Side-chain replacements in a minibinder against aspartate 1-decarboxylase

Target, aspartate 1-decarboxylase: MLRTMMHAKLHRGRVTETRLDYVGSITIDRQLLEEAGILENERVQVLNLMTGERMETYTIAGEPGSGVIGINGAAARRFQVGDQVIIIAYGLFDEEEARRLRPRVLILDDENRVVRRVETGAPAVAPMGTDETGRPAPARPVDRAGSIAET

Starting binder, 92 residues: GLTEAEKRKYKRQARFKVSKILYANYKARIKDGGGGKQGRIEDIKFDGNIVTVYAQVAESKSKDIDAPYDPAKDMTYKFEIVNGKLKLLSIN

Predicted starting complex, target first:
């Protein structure tokens, strides 16, 4: 059985530009694509956090380190520069691949810098007042280097 | 002068400063019954501590999603580097 699995996510990216008069696509800083393991021309789903709208498109690599996230084509009517988005890559995996899959989730700041990476085999969004593993915000020190908080 | 690494840093800051200006203007337009605002950065240039962003910006007069946008206008955003941050000088 093939399973549709999320393999990469860019969480809370900010749209930096829009182009109505271009082919339908999403331009993403090449560095972000590489860190997430998303290829050029890969199919991605884009969720607009400001409106709840969801679309599918393919990626174009933008200038590395620019922070660019650009919505191109007719879909740009549904996004404004400054909107927050979630960008999700799904793939088809057999059961063995799906069990080994370690999705890459990149948490972005308001300038599209990666501030946290999650590679735990399940998408993890820590509840408010907890660390990256979902544990209560600790009396214990947390490792500064993007800690896996079990230690 | 600015190093190449510093130029990359300030180019990134300038991109996000312009994005925030466009977002604020969009929010104000929607509040007043106006339409969307679209924007594309064409180039970012340095002259000493002055950073100039060249963009094309288009606006819609209607909140109808299918309404045509006005023709894009060339816009210029000038900033000065002050204490490692960009200060807006002008929008033309």
């Amino acid at each position: 059985m093939l399973r549709t699995m999320m393999h990469a996510k860019l969480h809370r990216g900010r749209v930096t530009e829009t182009r109505l008069d271009y082919v339908g696509s999403i331009t993403i800083d090449r560095q972000l694509l590489e860190e997430a393991g998303i290829l050029e021309n890969e199919r991605v789903q884009v969720l607009n956090l400001m409106t709840g709208e969801r679309m599918e498109t393919y990626t174009i690599a933008g200038e590395p380190g620019s922070g660019v996230i650009g919505i191109n084509g007719a879909a740009a009517r549904r996004f404004q520069v400054g909107d927050q988005v979630i960008i999700i890559a799904y793939g088809l995996f057999d059961e063995e691949e799906a069990r080994r899959l370690r999705p890459r989730v990149l948490i972005l700041d308001d300038e599209n810098r990666v501030v946290r990476r999650v590679e735990t085999g399940a998408p993890a969004v820590a509840p408010m007042g907890t660390d990256e593993t979902g544990r209560p915000a600790p009396a214990r020190p947390v490792d500064r280097a993007g800690s896996i908080a079990e230690t | 002068g600015l190093t190449e690494a510093e130029k990359r840093k300030y180019k990134r800051q300038a991109r996000f400063k312009v994005s925030k200006i466009l977002y604020a203007n969009y929010k104000a337009r929607i509040k007043d019954g106006g339409g969307g605002k679209q924007g594309r950065i064409e180039d970012i240039k340095f002259d000493g501590n002055i950073v100039t962003v060249y963009a094309q910006v288009a606006e819609s007069k209607s909140k109808d999603i299918d309404a045509p946008y006005d023709p894009a206008k060339d816009m210029t955003y000038k900033f000065e580097i002050v204490n490692g941050k960009l200060k807006l000088l002008s929008i033309n």

The site consisted largely of target loops beside a strand, E17 to R19, and a helical stretch, A76 to R78. The binder's first helix lay across target T16 and the target loops around G67, V81 and E111. Its first strand ran alongside target T18, and a binder loop reached target L20, R77 and R78. All structures and binding outcomes here are predictions, with no experimental measurement behind them.

Each trial made one or two replacements in the reference, meaning the best binder so far, and was judged against it.

1. L22G+Q38I was predicted to impair binding. On the binder's helix, L22 had rested against target V81, a contact glycine could not maintain. On the strand, isoleucine still touched target T18 and L20 but lacked glutamine's hydrogen bonds to T18 and the backbone of target A76 and F79. Binder S19 also lost its bond to the target T16 backbone. Either replacement could have been responsible, and neither was kept.

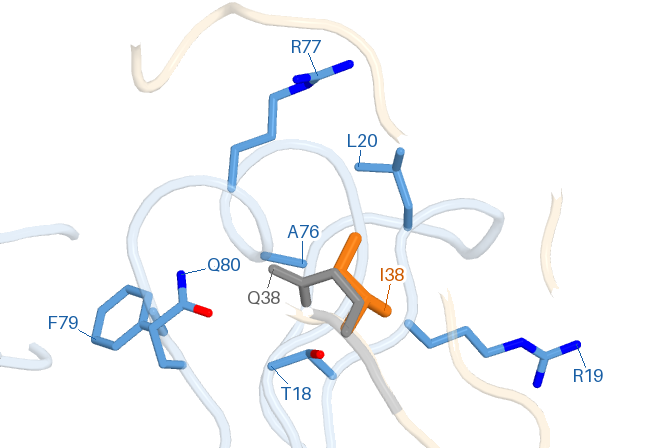
Q38I near target T18, L20, A76 and F79, with the old side chain gray, the new one orange and target residues blue. In every panel, a dashed line is a polar contact in that particular model; the discussion ignores those that don't recur across predictions.

2. R40Y gave much higher predicted affinity. The arginine on the binder's strand had held a positive charge close to target R19. Tyrosine lay against both target E17 and R19 and hydrogen-bonded to R19, while binder Q38 gained contact with target A76. Exchanging charge repulsion for a neutral ring with a hydroxyl group probably explained the gain. This variant became the reference.

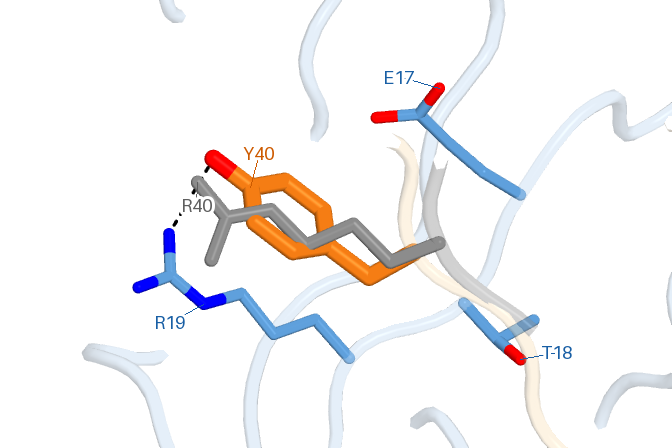
R40Y beside target E17, T18 and R19.

3. With Q38F+G39Y, predicted affinity was lower, and the reference stood. Phenylalanine contacted target L20, A76 and R77 but gave up the hydrogen bonds to target T18 and the A76 backbone. Next along the strand, tyrosine preserved glycine's backbone bonds to target T18 and added contact with target V81. The extra aromatic surface apparently did not repay the lost polar bonds, though bulk at 39 may have had its own cost.

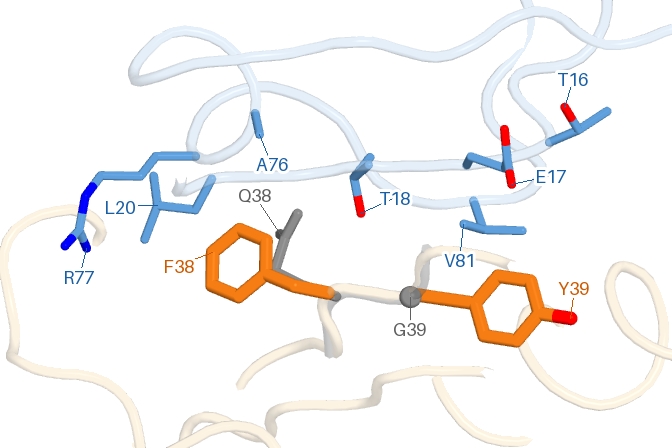
Q38F+G39Y among target T18, L20, A76, R77 and V81.

4. R12M+F16L was predicted to impair binding severely and was dropped. From the binder's helix, R12 had hydrogen-bonded to the backbone of target G65 and E111, while F16 nestled among target T16, G67, E111 and N112. The variant could not be placed reliably on the target, so its contacts were unknown. Methionine lacks arginine's hydrogen-bond donors and leucine lacks the broad ring, and either loss might have mattered.

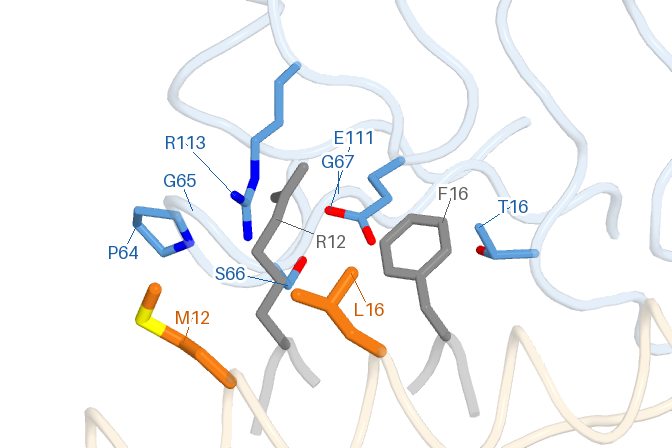
R12M+F16L with target T16, G65, G67, E111 and R113.

5. R8V+S60A was predicted to improve binding. On the helix, R8 had only grazed target E63, whereas valine settled against target G65. Nearby, binder R12 gained a salt bridge to target D29 and a bond to the target N112 backbone, although binder I65 stopped packing against target R77. Loop position 60 made no lasting target contact with either side chain. Valine therefore seemed the likelier contributor, but it was not tested alone. Both replacements entered the reference.

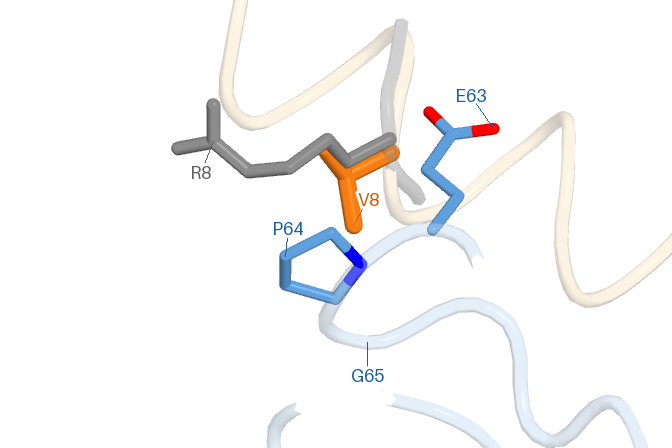
R8V beside target E63, P64 and G65.

6. S19A+K37I raised predicted affinity, and both replacements were carried forward. Helix position 19 only brushed target T16 and V81, before and after. Strand position 37 bonded to target Q80 through its own backbone, whether lysine or isoleucine was attached. These unchanged contacts did not explain the gain.

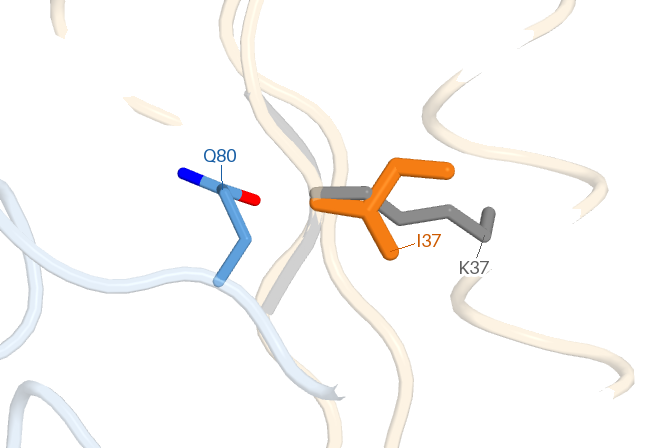
K37I beside target Q80.

7. R12H left predicted affinity about the same and was not adopted. Histidine lost the salt bridge to target D29 and the bonds to the backbone of target G65 and N112, but kept the one to E111. It also hydrogen-bonded to target R113, where arginine had faced a like charge. Relief of that repulsion, together with the new bond, may have balanced the losses.

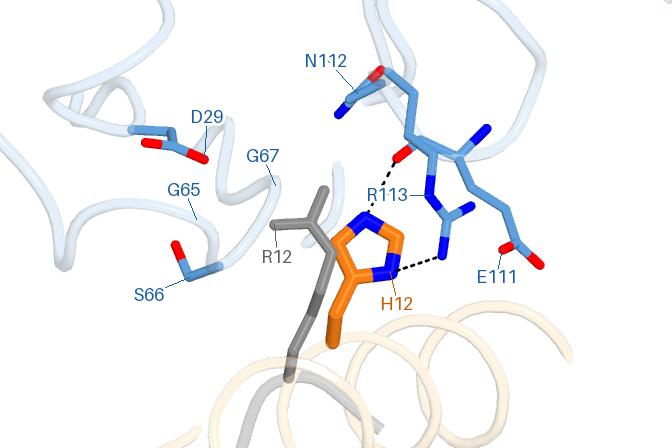
R12H among target D29, G65, S66, E111, N112 and R113.

8. A19S+Y23E made little difference to predicted binding, so the reference stayed. On the helix, serine hydrogen-bonded to target R14 and touched target T16. Glutamate kept tyrosine's contact with target G82 and added a salt bridge to R14, while binder R15 lost contact with T16. Polar groups must shed water to pair up, which may be why the new bonds brought no net benefit.

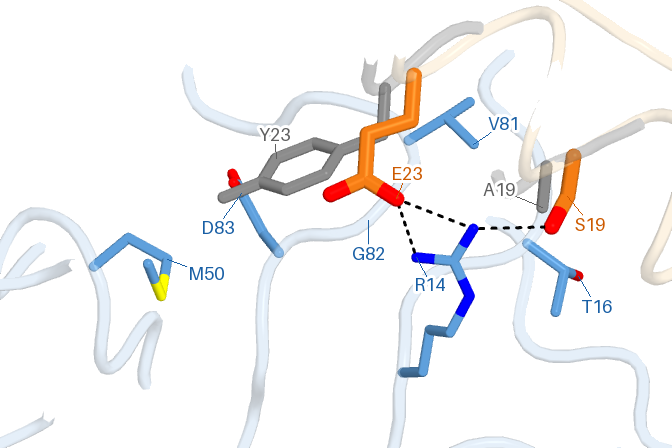
A19S+Y23E near target R14, T16, V81 and G82.

9. Predicted affinity was essentially unchanged by L22V+D66Y, and neither was retained. Valine preserved leucine's contact with target V81, suggesting that a smaller hydrophobic group could serve at this helix position. In the binder's loop, tyrosine merely skimmed target R77 and R78, much as aspartate had skimmed R77. Binder A19 gained contact with target T16.

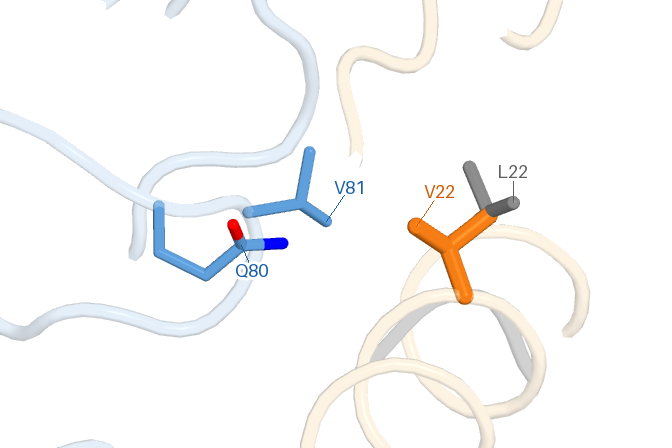
L22V beside target Q80 and V81.

10. Q38K was roughly neutral for predicted binding, and glutamine remained. Lysine lost the hydrogen bond to target T18, but its long chain lay against target T18, L20, A76 and R77, and it bonded to the backbone of target A76 and F79. Unlike isoleucine or phenylalanine, both lysine and glutamine can donate side-chain hydrogen bonds. Reaching the A76 backbone thus appeared more important than bonding to T18.

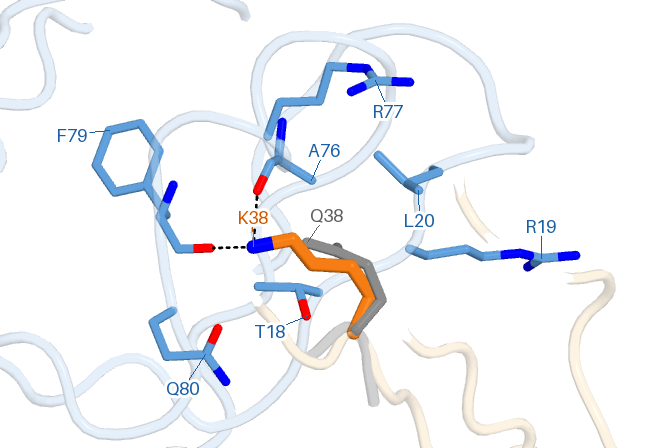
Q38K among target T18, L20, A76, R77 and F79.

11. G39F+Y40R lowered predicted affinity and was set aside. Phenylalanine kept the backbone bonds to target T18 and touched target E17 and V81. Arginine formed a salt bridge with target D21 but replaced tyrosine's hydrogen bond to target R19 with a like-charge encounter. Binder Q38 and Y69 also lost packing against target A76 and R77, respectively. Renewed repulsion would agree with trial 2, although the ring at 39 may have contributed.

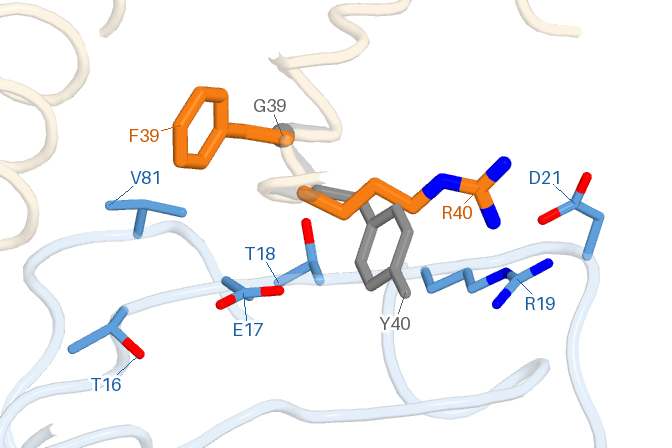
G39F+Y40R near target E17, T18, R19, D21 and V81.

12. F16E was predicted to impair binding greatly and was rejected. The phenyl ring had spanned target T16, G67, E111 and N112. Of these, glutamate kept only E111, while adding a salt bridge to target R113, and binder R15 lost contact with T16. This single replacement suggested that packing between the target's loops was worth far more than an added charge pair.

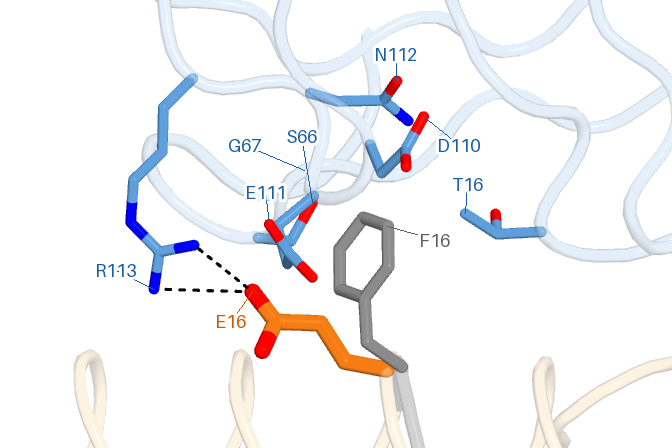
F16E among target T16, G67, E111, N112 and R113.

13. For R12T+Q38W, predicted affinity was far lower, and the reference held. The short threonine bonded to the backbone of target G65 and S66 but no longer reached target D29 or E111 to R113. Tryptophan lay against target T18, R19 and L20 without glutamine's bonds to T18 and the target A76 backbone. Binder R15 also lost contact with target S66. With helix and strand both altered, the cost could not be apportioned.

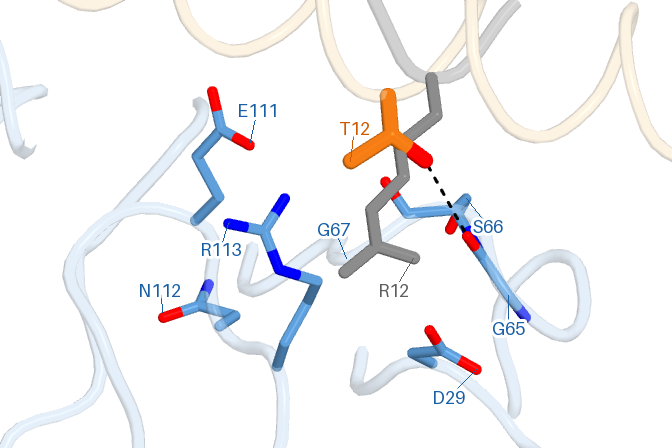
R12T with target D29, G65, S66, E111 and R113.

14. I37V had no appreciable effect on predicted affinity, so isoleucine stayed. The hydrogen bond from the binder's backbone to target Q80 persisted, as expected for a contact that did not involve the side chain.

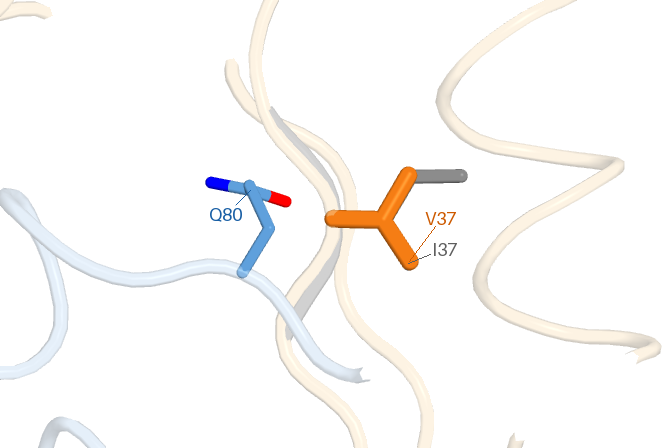
I37V beside target Q80, with the old binder laid onto the new pose.

15. D66Q left predicted binding about level and was not carried forward. Both side chains made only glancing contact with target R77. Aspartate could in principle pair with that arginine, but its charge seemed to contribute little from this loop position, consistent with trial 9.

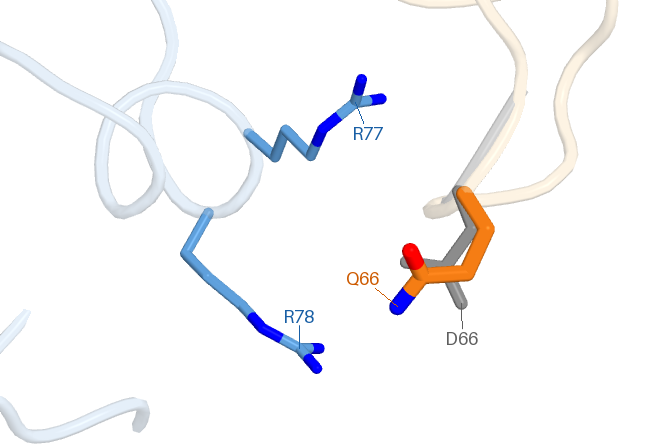
D66Q near target R77 and R78.

16. R12W+I41N sharply reduced predicted affinity and was discarded. Tryptophan contacted target S66, E111 and R113 and kept the bond to the E111 backbone, but lost arginine's links to target D29, G65 and N112. On the strand, asparagine hydrogen-bonded to target E17, which isoleucine had scarcely touched. Binder R15 gained a salt bridge to target E63, and binder Y69 lost contact with target R77. Tryptophan was bulkier than the tolerated histidine and lacked its bond to R113, which may have mattered, though I41N could also have been costly.

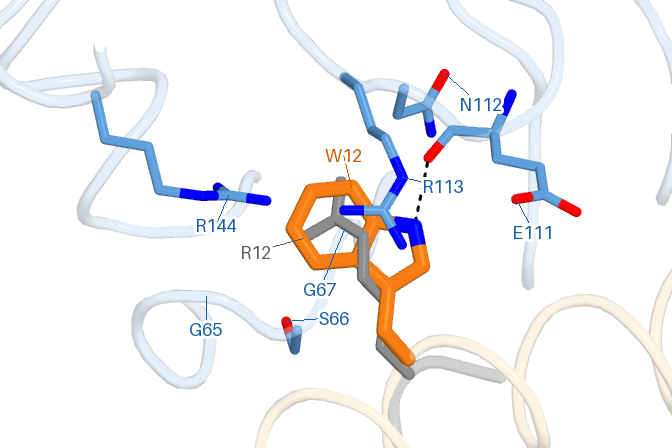
R12W among target G65, S66, E111, N112 and R113.

17. F16R+I65W was predicted to impair binding and was not kept. Arginine gave up the ring's contacts with target T16, G67 and N112, forming a salt bridge and a hydrogen bond with target D110 while approaching the like charge of target R14. In the loop, tryptophan lost the backbone bond to target R77 and the packing against target R78. Binder Q38 also lost contact with target L20. Losing the ring was a plausible cause, given trial 12, but so was the loosened loop.

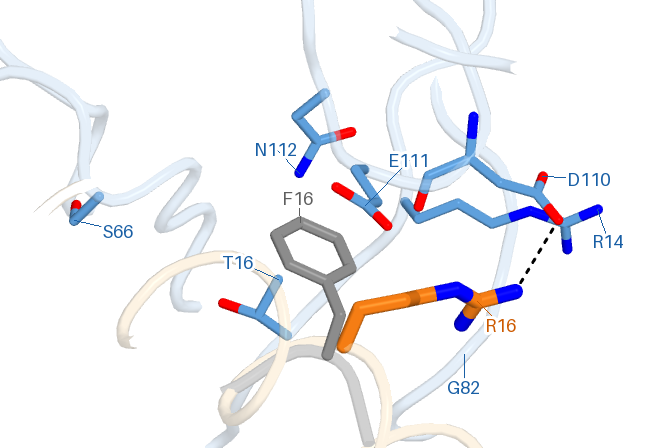
F16R near target R14, T16, D110, E111 and N112.

The best design overall was the reference established in trial 6. It carried R8V+S19A+K37I+R40Y+S60A, with a confidently modelled interface and much higher predicted affinity than the start.

Final binder: GLTEAEKVKYKRQARFKVAKILYANYKARIKDGGGGIQGYIEDIKFDGNIVTVYAQVAEAKSKDIDAPYDPAKDMTYKFEIVNGKLKLLSIN

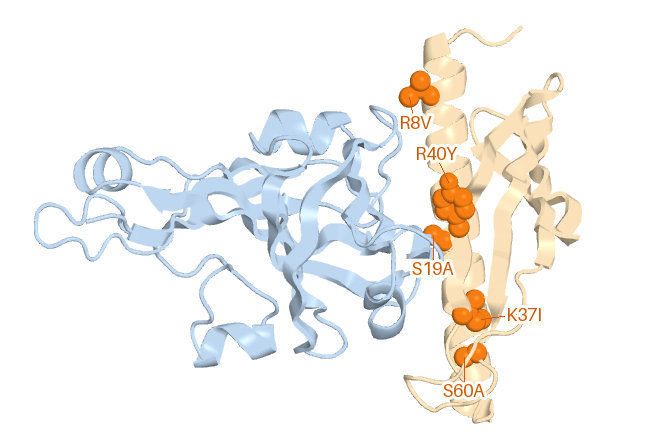
The whole final complex, with the target pale blue, the binder pale orange and side chains that differ from the start as orange spheres.

On the binder's helix, the predictions favored phenylalanine at 16, seated between the target's loops, and arginine or histidine at 12, hydrogen-bonding to the target loop around E111. On the strand, they favored glutamine or lysine at 38 to reach the target A76 backbone, and tyrosine over arginine at 40 beside target R19. Binder G39 paired with target T18, binder L22 met target V81, and binder I65 held target R77 and R78, though these positions were varied only alongside others. Likewise, V8 with A60 and A19 with I37 were favored only as pairs, while position 66 tolerated quite different side chains.

The clearest things to avoid were glutamate at 16 and a positive charge at 40. Paired replacements also cautioned against hydrophobic side chains at 38, aromatic rings at 39, and methionine, threonine or tryptophan at 12. An added salt bridge was no assurance of higher predicted affinity, especially when it came at the expense of packing or hydrogen bonds to the target's backbone.